# Exploring a nanobody interface with ribosomal protein S5

The starting design is a nanobody modelled against 30S ribosomal protein S5 from the Parcubacteria group. Every structure and binding outcome here comes from computation, with nothing measured.

Target: MKNTRFEKKKEVVKDEFDSKLLDLARVTKVTGGGKTMRFRAVMVVGNKKGKVGIGVSKGLDVSQAIEKATKVAKKELKEIPMLFVLLLE

Starting nanobody: QVQLQESGGGLVQAGGSLRLSCKASGISRPLDVMTWYRQAPGKERELVALITVLGQIETVDSVKGRFTISRDNVQNTVYLEMNNLKPEDTAVYYCNAYDAQTLRQYWGQGTQVTVSS

Numbering is sequential along each chain, without an antibody scheme. The nanobody's V33 (CDR1), L47 (framework) and L50, T52 and L54 (CDR2) cover a hydrophobic patch formed by the target's L21, L22, L24, F39 and V62. Its Q56 and E58 hydrogen-bond along a target strand, while CDR3 reaches from the target's D18 and S19 to a helix carrying S63, I66 and E67.

Each step alters the template, the best design so far, and is judged against it. Changed residues are always the nanobody's, and their partners are the target's.

## 1. T59V and A100D

T59 in CDR2 grazes R26, while A100 in CDR3 rests on M43 and hydrogen-bonds to S19 through its backbone. What do valine and aspartate do?

Prediction: The calculation strongly disfavors the pair and finds no reliable pose. A charge beside nonpolar M43 may be costly, though neither change is tested alone.

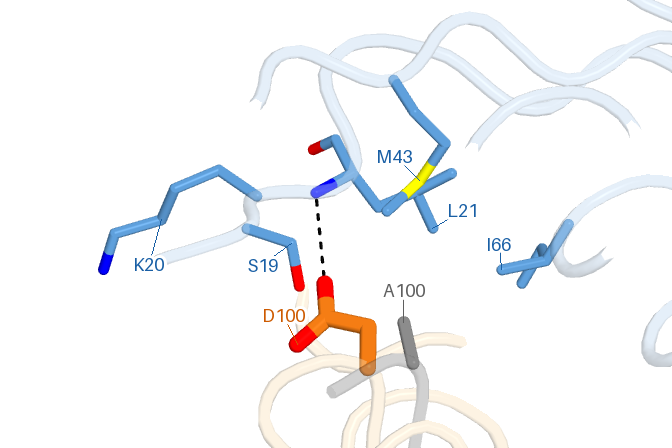
A100D near target S19, L21 and M43, with the old side chain gray, the new one orange and target residues blue. Here and below, any dashes link polar atoms that lie close in one sampled model; the description keeps to bonds found in a majority of the models.

## 2. T102H

T102 in CDR3 has no lasting target contact. Does histidine make a difference?

Prediction: The modelled interface improves, and H102 joins the template. It has no lasting partner either. Neighboring L103 gains packing on T70, while Q56 and E58 lose some, so any benefit is probably indirect.

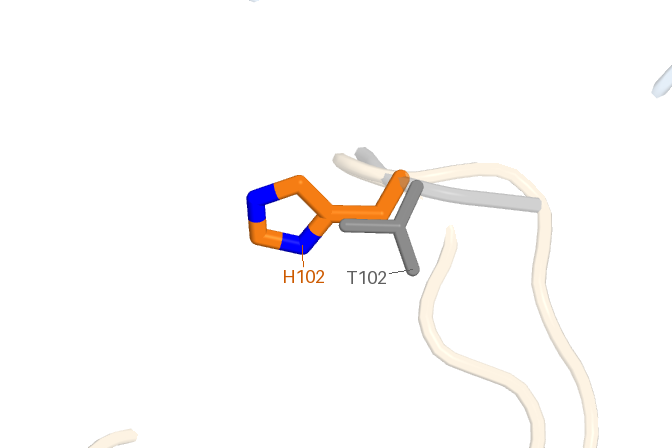
T102H, with no target residue close enough to draw.

## 3. D32L, V33I and L103A

In CDR1, D32 brushes L21 and V33 packs against L24 and V62; L103 lies on T70. What follows from reshaping all three?

Prediction: The changes are predicted to destabilize the complex severely, leaving its arrangement uncertain. Crowding at 33 or lost helix packing at 103 could contribute.

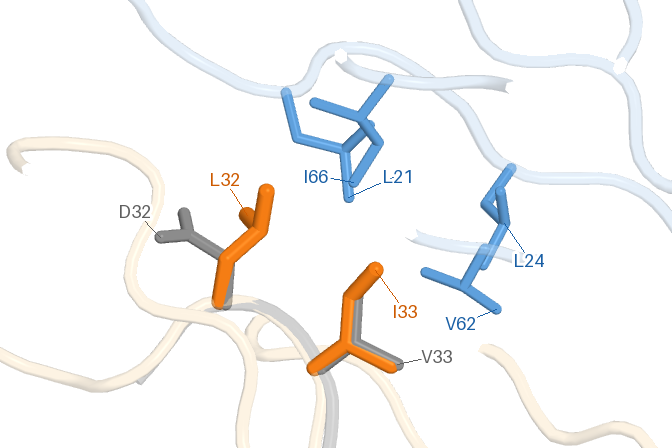
V33I and D32L overlaid on the template's pose, near target L21, L24, V62 and I66.

## 4. Q56H, E58I and Y98S

Q56 hydrogen-bonds to D23 and the L24 backbone, E58 to the R26 backbone, and Y98 leans on S63 and I66. How does replacing them play out?

Prediction: The modelled interface deteriorates sharply, with no dependable pose. Disrupted hydrogen bonding along the strand is a plausible cause.

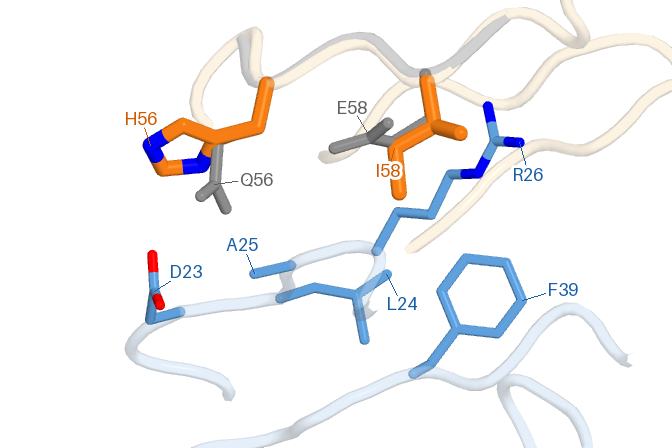
E58I and Q56H overlaid on the template's pose, near target D23, L24 and R26.

## 5. T52R and L54F

T52 sits against L21 and L24, and L54 against L22. What happens with larger side chains?

Prediction: This pair is expected to diminish binding. R52 packs on L21 and hydrogen-bonds to its backbone, but F54 finds no stable contact. The pose shifts, perhaps to accommodate the bulk, and the Q56–D23 and E58–R26 hydrogen bonds disappear.

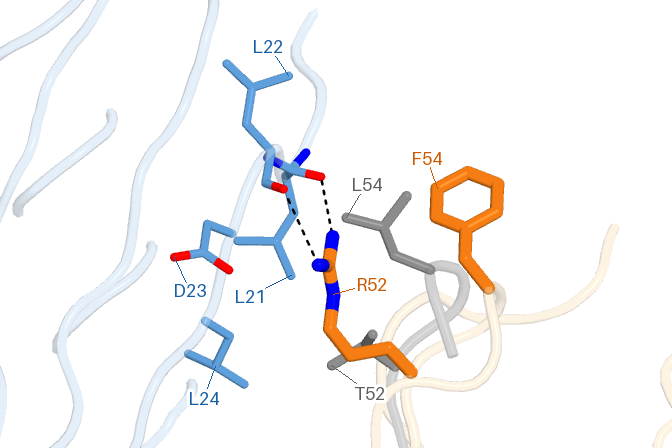
T52R and L54F beside target residues L21 to L24.

## 6. L103Y

L103 meets the target helix at T70. How does tyrosine compare?

Prediction: It is heavily disfavored by the calculation, which settles on no trustworthy pose. A long, rigid ring may suit this surface less well than leucine does.

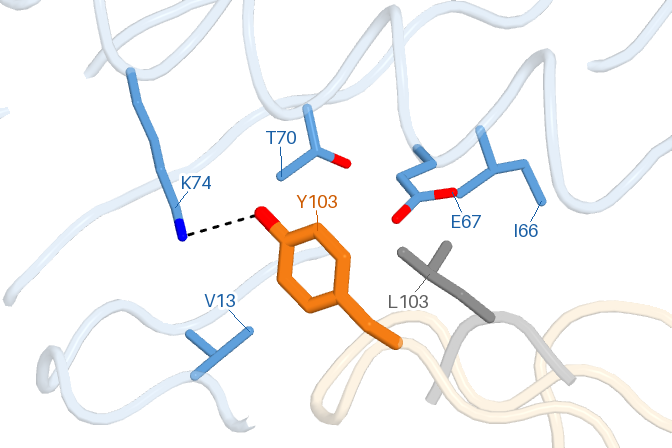
L103Y near target I66, E67, T70 and K74.

## 7. L50Y, L54M and L103F

These leucines touch L24 and F39 (L50), L22 (L54) and T70 (L103). What do other largely hydrophobic residues bring?

Prediction: Modelled binding is greatly diminished. Y50 keeps its packing and adds hydrogen bonds to the L24 and R26 backbone, and F103 lies on E67 and T70. However, M54 only skims L21 and L22, and the E58–R26 hydrogen bond and A100–M43 packing are lost. The new contacts apparently fail to compensate.

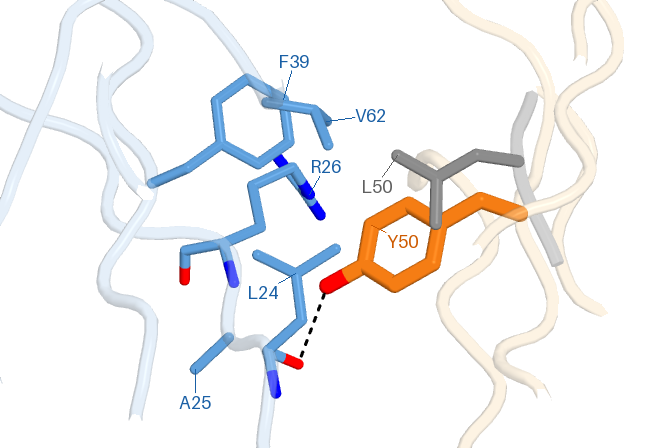
L50Y among target L24, R26, F39 and V62.

## 8. Q56L

Q56 hydrogen-bonds to D23 and the backbone of L24. What is the effect of similarly sized leucine?

Prediction: The modelled interface deteriorates badly. L56 hardly reaches either partner, and its side chain cannot form hydrogen bonds. This lone change suggests that glutamine's amide helps anchor CDR2.

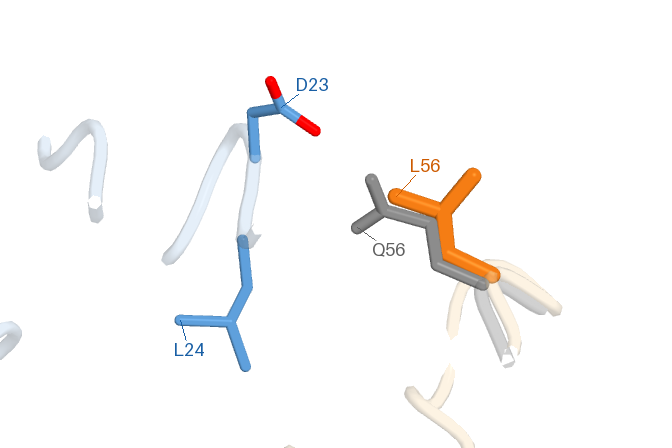
Q56L beside target D23 and L24.

## 9. Q56Y, E58S and A100S

Q56 and E58 hydrogen-bond along the strand, and A100 contacts S19 and M43. How do hydroxyl-bearing replacements fare?

Prediction: The calculation strongly disfavors them and cannot place the nanobody with confidence. Hydroxyls can hydrogen-bond, but these probably lack the original geometry.

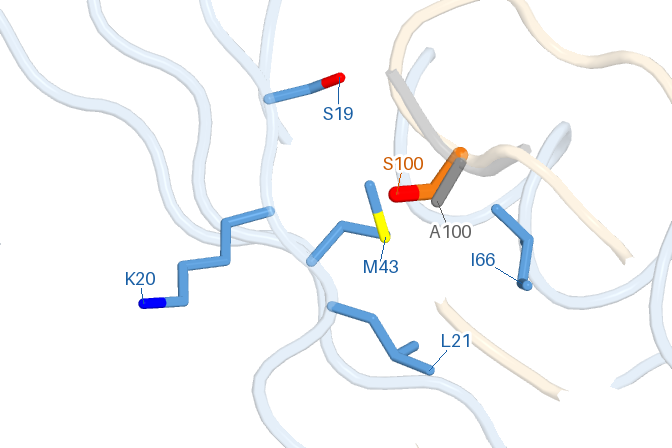
A100S near target S19, L21 and M43.

## 10. D32N, L54Q and Q105F

D32 lightly touches L21, L54 packs against L22, and Q105 in CDR3 grazes S63. What comes of redistributing their polarity?

Prediction: The complex is predicted to be far less stable, with no clear pose. Losing hydrophobic cover over L22 is one possible reason among the three changes.

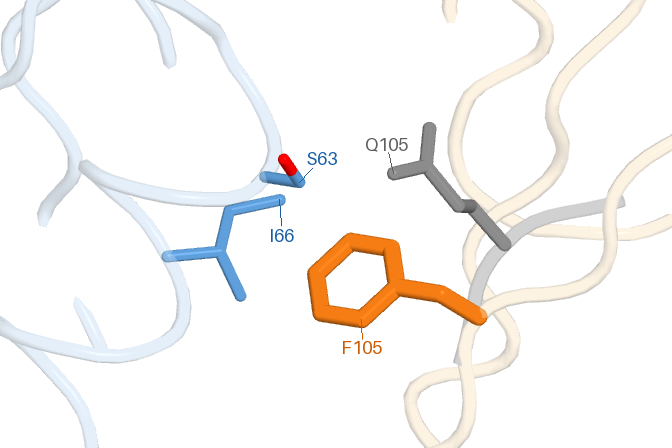
Q105F near target S63 and I66.

## 11. P30N and Y98N

P30 in CDR1 has no steady partner, whereas Y98 lies against S63 and I66. What does asparagine do at both sites?

Prediction: The pair is predicted to boost binding and enters the template. N98 packs on V62, S63 and I66, N30 stays uninvolved, and E58 loses its hydrogen bond to the R26 backbone. A closer fit at the helix or a freer CDR1 could be responsible.

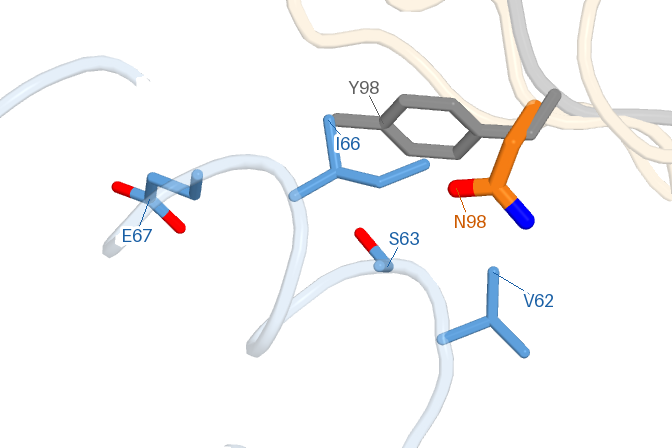
Y98N beside target V62, S63, I66 and E67.

## 12. R29A, V53D and D99E

None of these residues, one from each CDR, holds a steady target contact. Does changing them matter?

Prediction: The calculation favors the trio, which is carried forward. D53 forms a salt bridge with K20, while A29 and E99 remain without partners. Unchanged D32 now also pairs with K20 and hydrogen-bonds to the L21 backbone, although L47 and T52 lose some packing. Charge complementarity probably helps, but V53D is not tested alone.

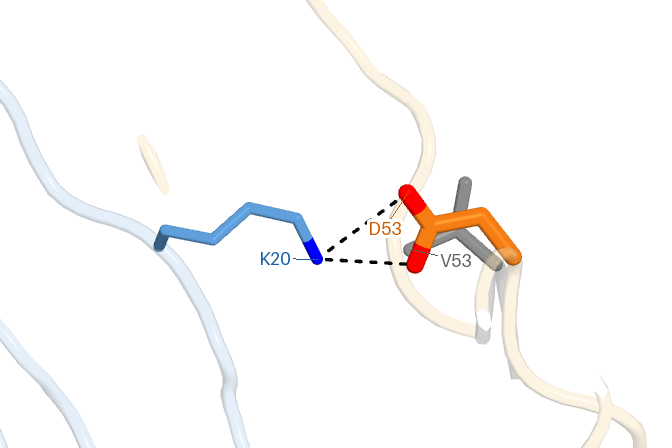
V53D next to target K20.

## 13. A100M

A100 rests against M43. How does a longer nonpolar side chain behave?

Prediction: Methionine is expected to destabilize the complex drastically, and no convincing pose emerges. Space here is probably tight.

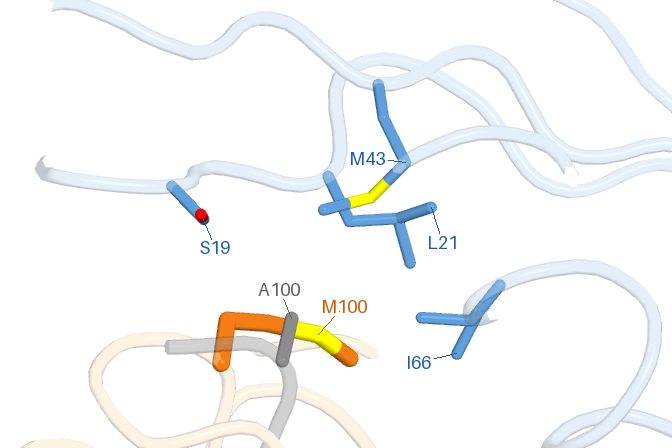
A100M near target S19, L21, M43 and I66.

## 14. D32I

D32 pairs with K20, packs on L21 and hydrogen-bonds to its backbone. What results from isoleucine?

Prediction: The modelled interface deteriorates. I32 packs against L21, M43 and I66, but its polar links are gone, as is the D53–K20 salt bridge. The charged network seems worth more than the added hydrophobic contact.

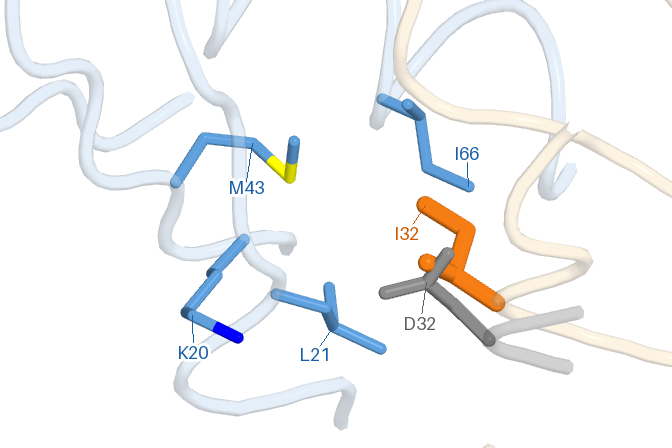
D32I among target K20, L21, M43 and I66.

## 15. D32T and L50M

D32 engages K20 and L21, while L50 covers L24 and F39. What about threonine and methionine?

Prediction: The combination is disfavored by the calculation. M50 extends its packing to V62, but T32 merely rests on L21, and D53 again lets go of K20. Removing the charge at 32 is the likelier cause.

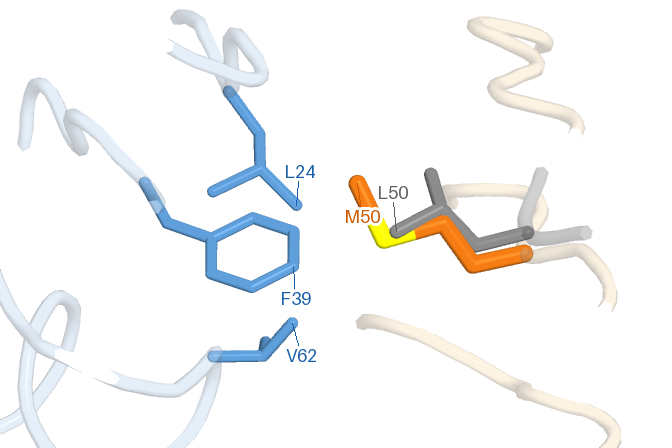
L50M beside target L24, F39 and V62.

## 16. D53S, H102N and R104P

D53 pairs with K20; H102 and R104 in CDR3 lack steady partners. How does the complex respond?

Prediction: Computed binding diminishes. N102 touches K14, P104 has no lasting contact, and S53 drops the salt bridge. D32 also loses its hydrogen bond to L21. The missing charge may be responsible, or proline may constrain the loop.

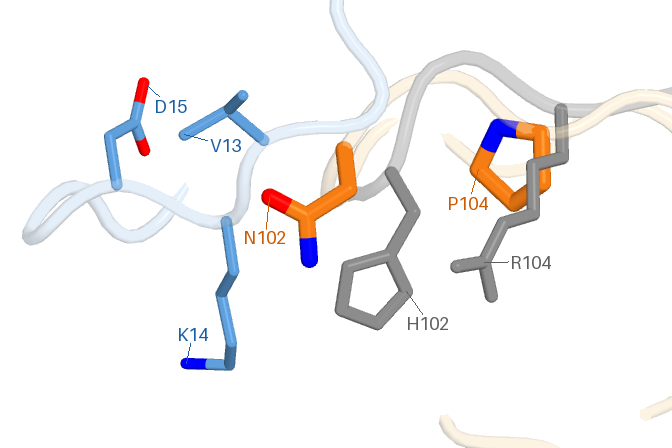
H102N and R104P near target V13, K14 and D15.

## 17. V33Y, L54I and Q56T

V33 packs against L24 and V62, L54 against L22, and Q56 bonds to D23 and L24. What do a ring and two β-branched residues do?

Prediction: They are predicted to destabilize the complex greatly, leaving the pose unresolved. Tyrosine may crowd the patch, and threonine may be too short to replace glutamine.

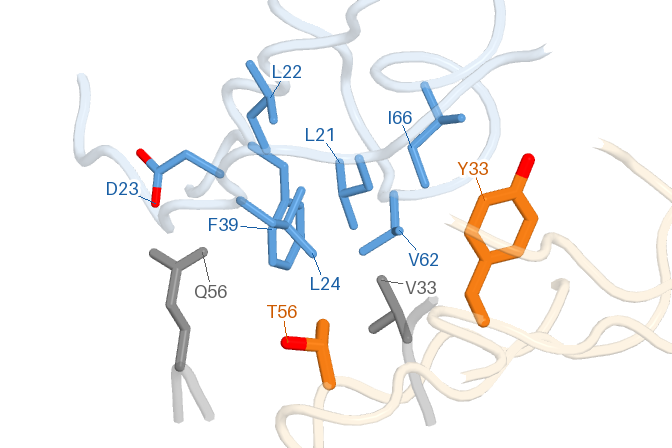
V33Y and Q56T near target L21, D23, L24 and V62.

## 18. H102N

H102 has no lasting partner. What does asparagine do on its own?

Prediction: Modelled binding is essentially unchanged, so the template keeps histidine. N102 makes no steady contact, and a salt bridge between framework D61 and target R26 disappears. This points to D53S or R104P as the source of the decline in step 16.

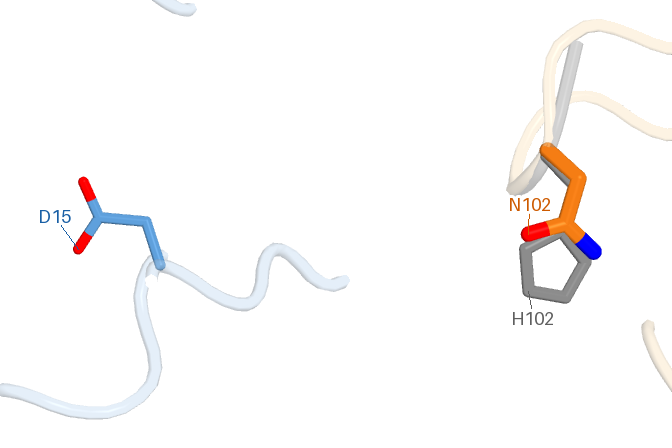
H102N near target D15.

## What this target wants from a binder

The best design comes from step 12 and carries R29A, P30N, V53D, Y98N, D99E and T102H. The calculation favors it strongly over the start and models its interface with confidence.

Final nanobody: QVQLQESGGGLVQAGGSLRLSCKASGISANLDVMTWYRQAPGKERELVALITDLGQIETVDSVKGRFTISRDNVQNTVYLEMNNLKPEDTAVYYCNANEAQHLRQYWGQGTQVTVSS

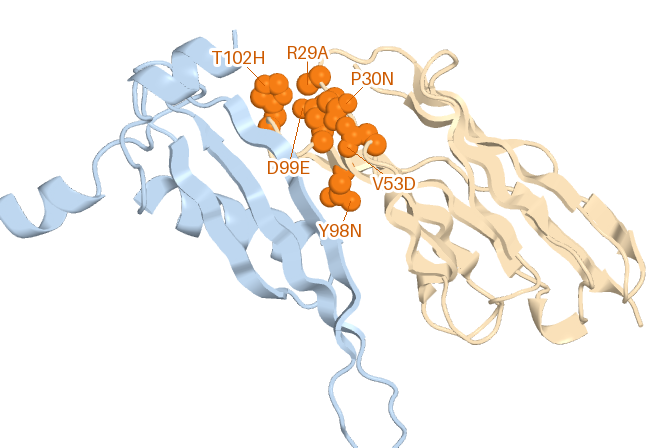
The final complex, with the target pale blue, the nanobody pale orange and side chains that differ from the start as orange spheres.

The predictions favor aliphatic side chains at binder positions 33, 47, 50 and 54, with compact T52, over the target's hydrophobic patch. Around it they favor acids facing the target's positive charges: D32 and D53 at K20, and E58 and D61 at R26. Binder Q56 supplies an amide for D23 and the L24 backbone.

In CDR3, the preferred design has small A100 against target M43, Q101 hydrogen-bonding to the F17 and S19 backbone, and N98 and L103 on the helix around I66. Position 102 accepts histidine or asparagine.

The single changes argue against leucine at 56, isoleucine at 32, methionine at 100 and tyrosine at 103; the other preferences are less certain. Overall, the predictions favor preserving the hydrogen bonds and salt bridges while avoiding extra bulk where the binder already packs.